# A nanobody interface on the protein component of ribonuclease P

The target is the protein component of bacterial ribonuclease P, the enzyme that trims the 5′ ends of precursor tRNAs.

Target sequence: MNPLKGNKKIDFLFEKGVRFSSEFVRCVFLKQETDELFYVVSVPKKSFPRAVDRNKIKRRLREILRKNDGVFKKNGFGWYMIIYTHSSFVDFDLLDKDVCSLFKK

The binder is a nanobody of 126 residues.

Starting design: QVQLVESGGGPVEAGGSLRLSCAASGRTFSNMPLAWFRQAPGKEREFLSVLDLFDGSTSIADSVKGRFTMSRDPAKITVYLQMNGLKPEDTAVYYCAASRNWRSGGAPRPEDYDDWGQGTQVTVSS

In silico complex, binder last:
Amino acid sequence: MNPLKGNKKIDFLFEKGVRFSSEFVRCVFLKQETDELFYVVSVPKKSFPRAVDRNKIKRRLREILRKNDGVFKKNGFGWYMIIYTHSSFVDFDLLDKDVCSLFKK
Amino acid sequence: QVQLVESGGGPVEAGGSLRLSCAASGRTFSNMPLAWFRQAPGKEREFLSVLDLFDGSTSIADSVKGRFTMSRDPAKITVYLQMNGLKPEDTAVYYCAASRNWRSGGAPRPEDYDDWGQGTQVTVSS
């Protein structure tokens, strides 16, 4: 998966994307005519005022996204935003399982 | 597991109003969708509304738009269904439902919801 770059692309994704939710994260997806996966991760300042805490969660989310691109390929190619919606840290394995559950239905 | 308890049902005259409550407890989380359904005798469960706890946005079924509104208490995991202009055809058991996983813009189907309350009876007399 590749980093999604550009504030205009990120804003458009947030406005137009289909939303999926699980216990710890929200995903916004916008299908694109591509064979690639692009991502951006977000951790709200309201829940985590300190940048070190937000960066820790972002690094874990990026690792989870890299190891599970097959789950995202099955859902579709294009642009993905992953938003951390929980108010505290969770174990890596729980977060990994939760992210992998996003598209089950 | 999420436990859901509906309240506020009862008998009401046509044209009247009721406010239903759904209190959620147990393993709740900030982006859990909470929905209202109803089931009239001999009919299937009908979607009425859903509220996204994360951003507070709501959707409401066309059949009740303008008469029913959904809201929340931000201090509690509690949602409300305000029902105005009640008609005899609104007589039903009203259910609150929650889902662990949710997709925006999807069909509002009962099978997409994981946890259900026991329901509260609303009876509208003419």

Residues are numbered sequentially along each chain, without an antibody numbering scheme. All structures here are predictions, and every statement about binding is computed from them rather than measured.

The site centers on the target's Val18 to Arg26, two stretches of strand joined by a loop at Ser22 to Phe24. Around it lie a helix carrying Glu15 and Lys16, a patch at Tyr84 and Thr85, and the C-terminal Lys104 and Lys105. In the starting design, the binder's CDR1 meets the loop and Thr85, CDR2 faces Arg26, and CDR3 runs along Val18 to Ser21. Each step makes one or two swaps in the best design so far, called the reference, and is compared with it.

## CDR3 and CDR1 along the target's strands

The first step, N101Q in CDR3, lowers predicted affinity. The binder's Asn101 hydrogen-bonds to the backbone of the target's Ser21 and Ser101, whereas the glutamine variant has no reliable modelled placement. In this arrangement, an extra methylene may carry the amide past its partners. The starting design remains the reference.

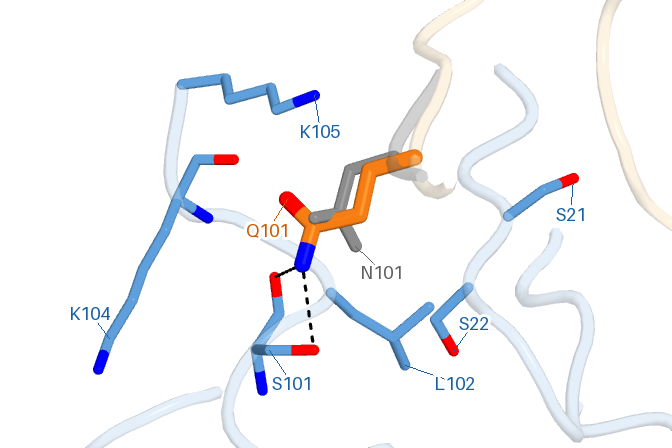
N101Q near the target's Ser21, Ser22 and Ser101, with the old side chain in gray, the new one in orange and target residues in blue. In every panel, a dashed line is a polar contact in that particular model; the text counts only contacts that most of the models share.

With S99D and R100L together, predicted binding is greatly reduced. Both original CDR3 residues lie at the fringe of contact, Ser99 by the target's Lys105 and Arg100 by its Ser21 to Glu23. The variant cannot be placed with confidence, and such faint contacts do not explain why. Neither swap is kept.

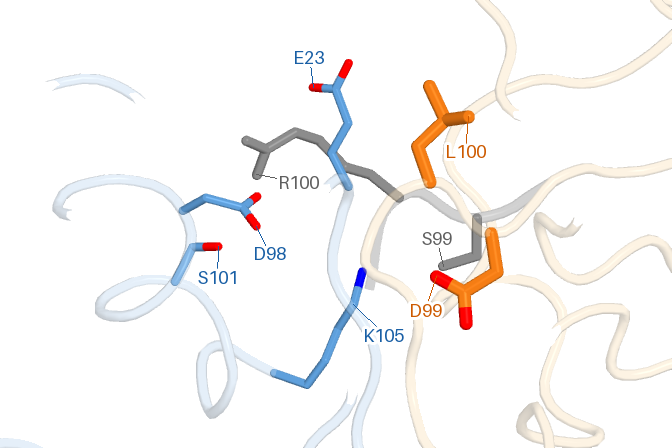
S99D and R100L, overlaid on the earlier pose, with the target's Glu23, Asp98, Ser101 and Lys105.

Pairing N31L in CDR1 with W102F in CDR3 is computed to be strongly unfavorable. The binder's Asn31 hydrogen-bonds to the target's Thr85 and to the backbone of Ser22 and Val25, while its Trp102 pairs backbone to backbone with Ser21. No dependable pose survives the change. A leucine side chain cannot form hydrogen bonds, which is a plausible cause, but the phenylalanine may contribute too. The pair is discarded.

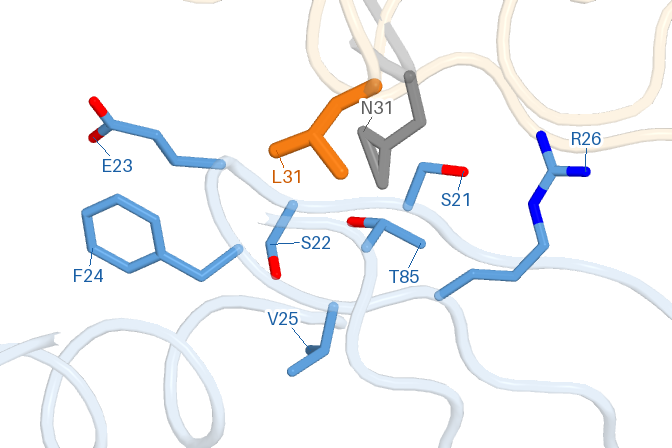
N31L beside the target's Ser21 to Arg26 and Thr85.

S104G, further along CDR3, leaves predicted binding essentially unchanged. Glycine gives up the serine's packing on the target's Arg19 and its side-chain hydrogen bond to that residue's backbone, but keeps the bond between the two main chains. The serine side chain therefore seems to add little, and the reference stays as it is.

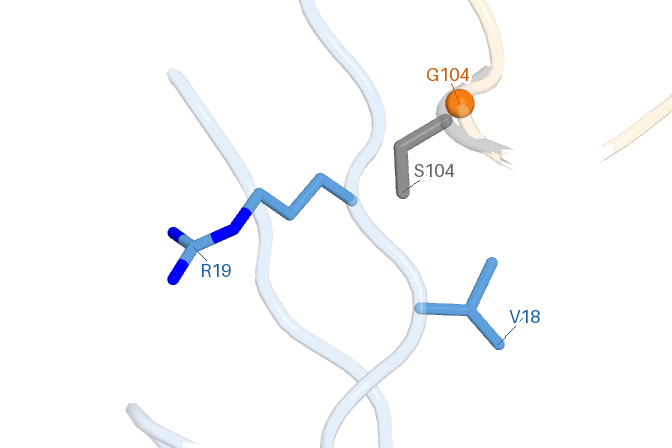
S104G next to the target's Val18 and Arg19.

## The CDR1 loop and the flank of CDR3

The CDR1 swap F29V raises predicted affinity. The binder's Phe29 rests on the target's Ser22 and Glu23, while the smaller valine makes no lasting contact, and the whole nanobody shifts. Its Arg27 now packs on Glu23, its Thr28 packs on Ser22, and the backbone of its Asn31 bonds to Ser21. In exchange, the binder loses hydrogen bonds from Ser30 to the target's Thr85 and from Asn101 to the target's Ser101, along with a salt bridge from Asp55 to the target's Arg26. Removing the ring may let the neighboring residues settle against the loop. This variant becomes the reference.

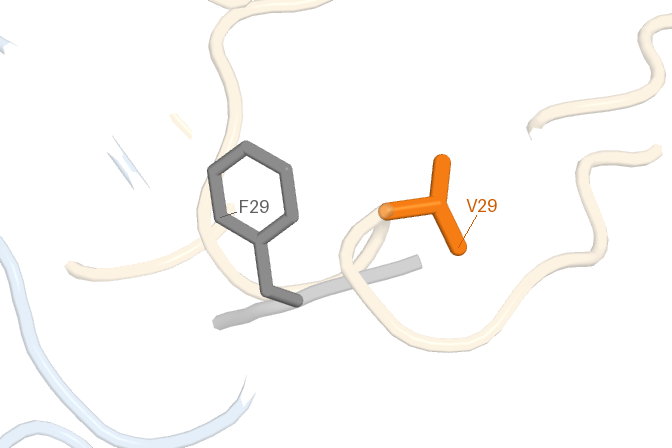
F29V, with the old binder overlaid on the new pose and no target residue near enough to draw.

Made on this new reference, N101Q is expected to give a stronger binder. In the shifted pose, the binder's Asn101 lies against the target's Phe20, and the longer glutamine reaches Val18 as well. The binder's Thr28 also gains contact with Glu23. The same swap lowered predicted affinity in the starting design, probably because position 101 then supplied short hydrogen bonds and now serves to cover a hydrophobic patch. Gln101 is carried forward.

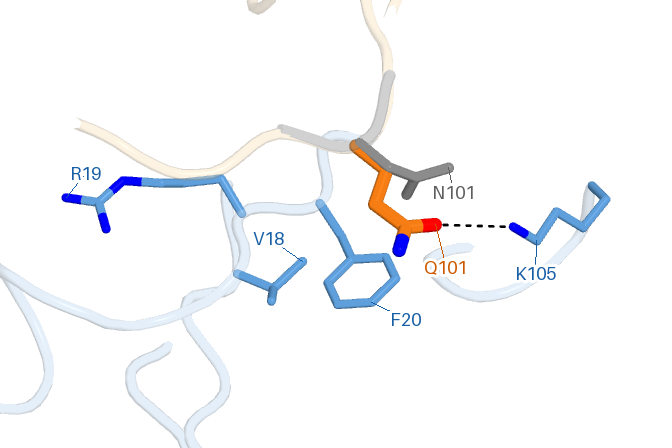
N101Q with the target's Val18, Arg19, Phe20 and Lys105.

Computed binding goes up sharply with P33I and S104K. At position 33 of the binder, neither proline nor isoleucine holds a steady contact with the target. At position 104, a serine that by now only grazes the target gives way to a lysine, which packs on Glu15 and Arg19 and forms a salt bridge with Glu15, despite the nearby positive charge of Arg19. New hydrogen bonds also join the binder's Asn31 to Arg26 and its Arg100 to the Ser21 backbone. The salt bridge is an attractive explanation, but replacing the proline could also relax CDR1, and the two effects cannot be separated. Both swaps enter the reference.

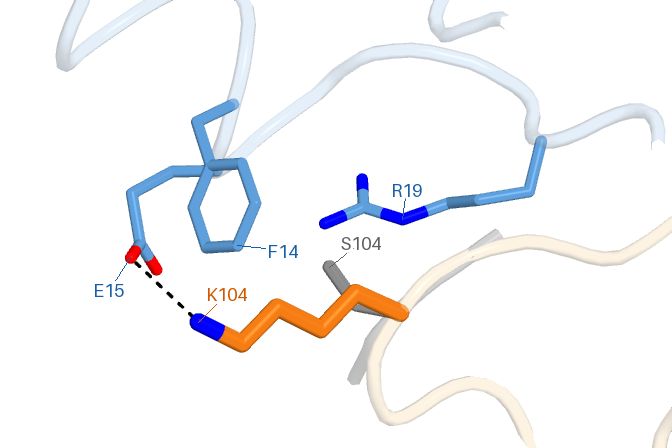
S104K among the target's Phe14, Glu15 and Arg19.

## The surface around the target's Ser21 and Arg26

Predicted affinity is much lower after W102Q. The binder's Trp102 now pairs its backbone with the target's Arg19 and lays its ring across Arg19, Ser21 and Arg26. Glutamine preserves the backbone bond but none of this packing, and the binder's Thr28, Gln101 and Arg103 each lose a contact as well. A broad aromatic ring suits the flat guanidinium groups and aliphatic stems of arginines, and here it may steady the surrounding loops. The tryptophan stays.

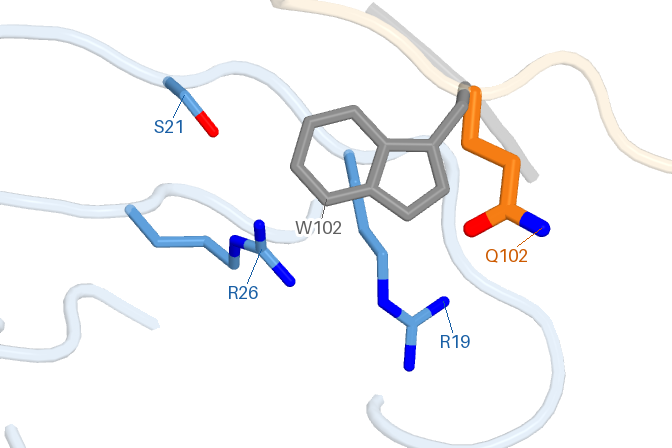
W102Q facing the target's Arg19, Ser21 and Arg26.

The combination of F54Y in CDR2 and R100Y in CDR3 yields what is expected to be a weaker binder. Tyr54 packs on the target's Arg26 and Thr85 just as phenylalanine does. Tyr100 keeps the main-chain pairing with the target's Ser21 but lacks the arginine's additional bond to that backbone, and the binder's Lys104 no longer sits close to Arg19. The visible changes point more toward position 100, though neither swap is tested alone. The reference is retained.

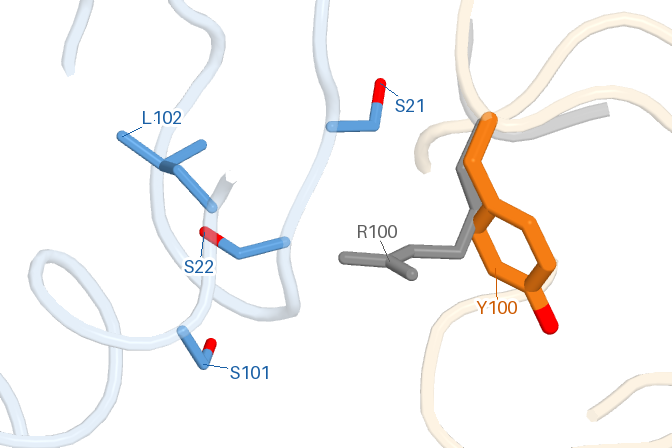
R100Y near the target's Ser21, Ser22, Ser101 and Leu102.

When F54Y is instead combined with R27S in CDR1, predicted binding is about the same. The tyrosine again lies on the target's Arg26 and Thr85, while Ser27 hardly reaches the Glu23 against which the arginine packs. Either both swaps matter little or their effects cancel, and they are not adopted.

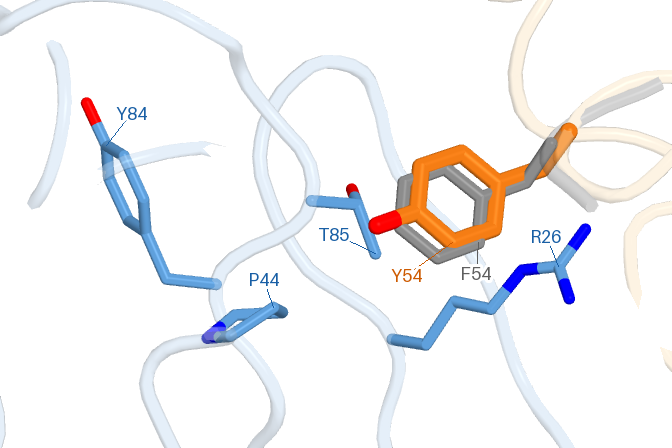
F54Y with the target's Arg26, Pro44, Tyr84 and Thr85.

D52G in CDR2 sends computed binding steeply down. The binder's Asp52 forms a salt bridge with the target's Arg26, and with glycine the complex has no trustworthy pose. The carboxylate may hold Arg26 where the binder's Asn31, Phe54 and Trp102 can all meet it. Asp52 is kept.

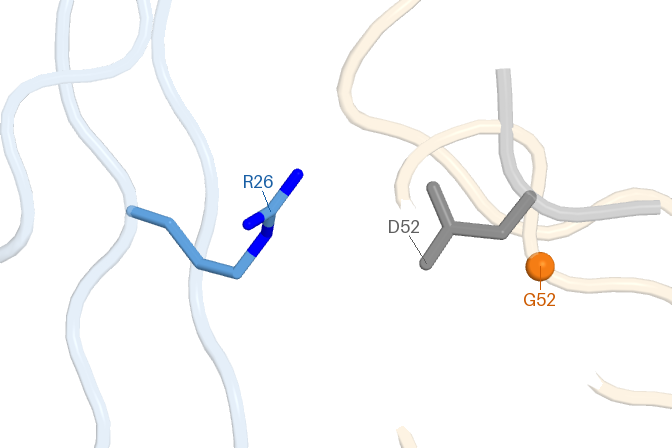
D52G opposite the target's Arg26.

Two swaps in CDR1, T28S and N31G, greatly reduce predicted binding. Ser28 still touches the target's Glu23 but no longer Ser22. Gly31 retains the main-chain bonds to Ser21 and Arg26, yet loses the asparagine's packing and its hydrogen bonds to Ser22, Val25, Arg26 and Thr85. Elsewhere, the binder's Arg27 and Arg100 each lose a contact, and its Lys104 loses the salt bridge to Glu15. The missing asparagine network is a likely contributor, although the change at position 28 may also count. Both swaps are dropped.

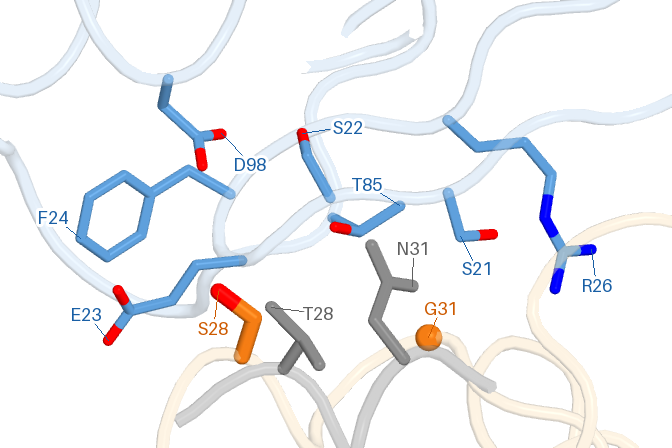
T28S and N31G beside the target's Ser21 to Phe24, Arg26 and Thr85.

On its own, T28N is computed to be highly unfavorable. The binder's Thr28 sits against the target's Ser22 and Glu23, and the asparagine variant finds no convincing position on the target. The compact, branched shape of threonine may fit this loop in a way that a longer amide cannot. The reference keeps Thr28.

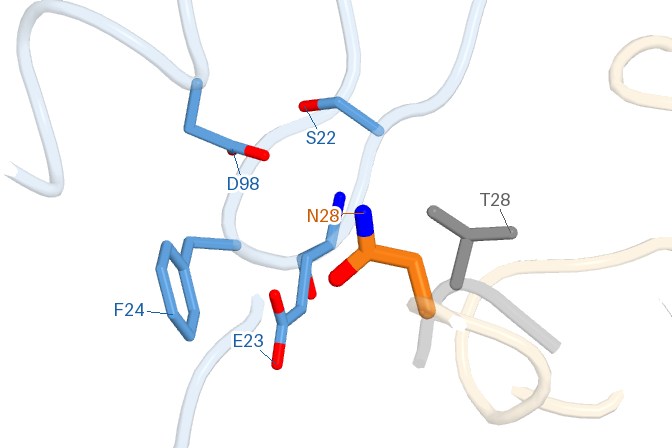
T28N, overlaid on the earlier pose, with the target's Ser22, Glu23, Phe24 and Asp98.

W102D makes for a far weaker predicted binder. The aspartate keeps the backbone bond to the target's Arg19 and adds a salt bridge with it, while the binder's Asp52 also pairs with Arg19 and its Phe54 reaches Ile83. The ring's packing disappears, however, along with contacts from the binder's Thr28, Asn31 and Arg103. As with glutamine, the loss of aromatic surface seems decisive, and complementary charge does not make up for it. The swap is set aside.

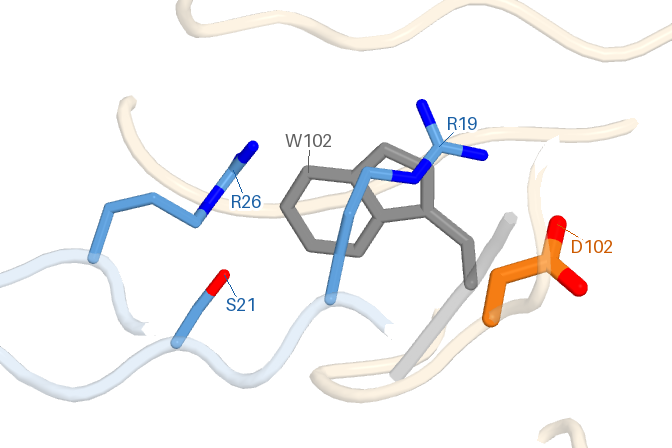
W102D facing the target's Arg19, Ser21 and Arg26.

The conservative swap D52E also lowers predicted affinity by a wide margin. Glutamate still forms the salt bridge with the target's Arg26, but the backbone of the binder's Asn31 loses its bond to that residue. Taken with the glycine result, this suggests that the position needs both the charge and the short reach of aspartate, since a longer acid may displace Arg26. The reference is unchanged.

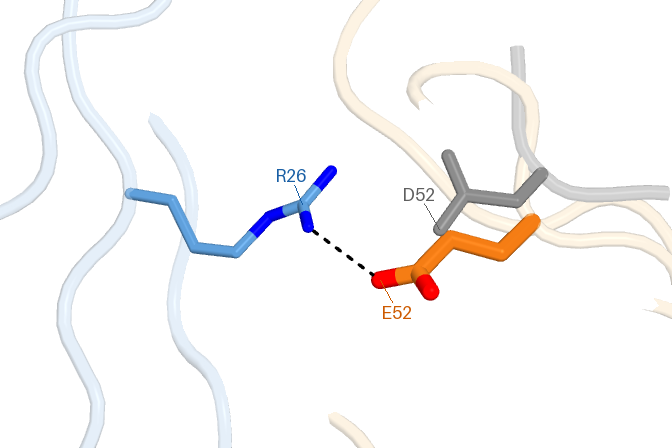
D52E opposite the target's Arg26.

## The rim of the interface

R103K in CDR3 makes no appreciable difference to predicted binding. Lysine packs on the target's Val18 as arginine does, but lacks its hydrogen bond to the Lys16 backbone. That bond appears dispensable as long as a long side chain covers Val18. Arg103 remains in the reference.

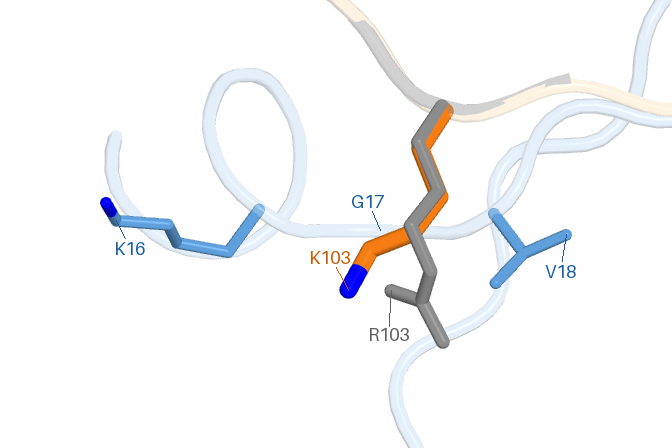
R103K alongside the target's Lys16, Gly17 and Val18.

Predicted binding is improved by S30R in CDR1 together with F54Y. Neither serine nor arginine at position 30 makes a persistent contact with the target, and Tyr54 packs on the same Arg26 and Thr85 as Phe54. The contacts thus leave the gain unexplained, and neither swap can be credited alone. The pair passes into the reference.

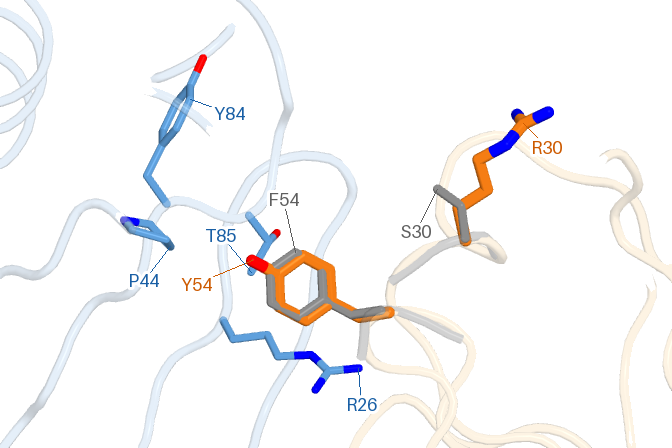
S30R and F54Y, with the target's Arg26, Pro44, Tyr84 and Thr85.

With R100S, computed binding holds level. Serine loses the hydrogen bond that the binder's Arg100 now makes to the backbone of the target's Lys104, but preserves the main-chain pairing with Ser21. The arginine side chain thus seems optional. The lower predictions with leucine and tyrosine may reflect a poor fit for bulky hydrophobic groups, though each came with a second swap. The reference keeps Arg100.

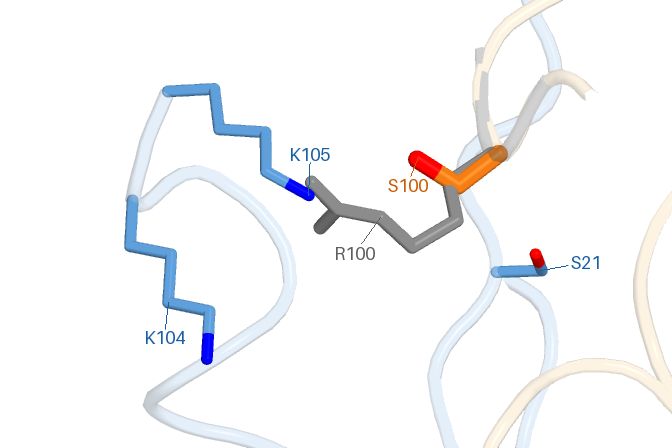
R100S near the target's Ser21, Lys104 and Lys105.

## The interface as a whole

The best design carries F29V, S30R, P33I, F54Y, N101Q and S104K. Its predicted affinity is much higher than that of the starting design, and its interface is modelled with confidence.

Final design: QVQLVESGGGPVEAGGSLRLSCAASGRTVRNMILAWFRQAPGKEREFLSVLDLYDGSTSIADSVKGRFTMSRDPAKITVYLQMNGLKPEDTAVYYCAASRQWRKGGAPRPEDYDDWGQGTQVTVSS

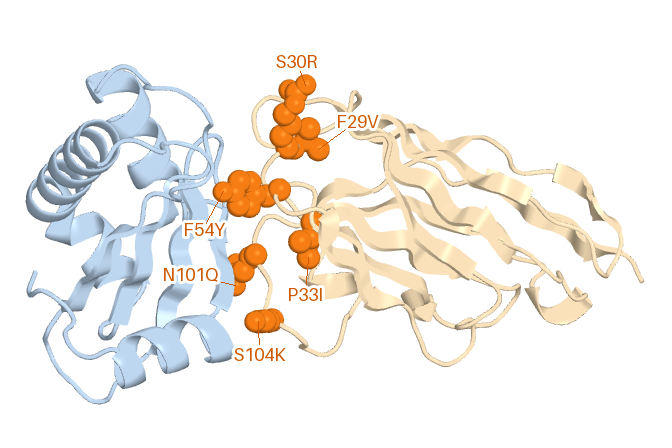
The whole final complex, with the target in pale blue, the binder in pale orange and the side chains that differ from the start as orange spheres.

The predictions favor a binder that pairs its backbone with the target's Arg19 and Ser21 and surrounds Arg26 closely. Three binder positions have direct support from single swaps: tryptophan at 102 to cover both arginines, a short acid at 52 for the salt bridge to Arg26, and threonine at 28 against Ser22 and Glu23. Asparagine at 31 forms a central hydrogen-bond network, although it is only changed in pairs.

Around this core, the models prefer valine to phenylalanine at 29 and, in the resulting pose, glutamine at 101 over the target's Val18 and Phe20. Lysine at 104, reaching the target's Glu15, is favored together with isoleucine at 33, as is arginine at 30 together with tyrosine at 54. Position 103 accepts either long basic residue, and position 100 accepts arginine or serine. The changes to avoid are replacing Trp102 with a smaller polar or acidic residue, removing or lengthening the acid at 52, putting asparagine at 28 and, less certainly, taking the amide from 31 or placing a bulky hydrophobic residue at 100.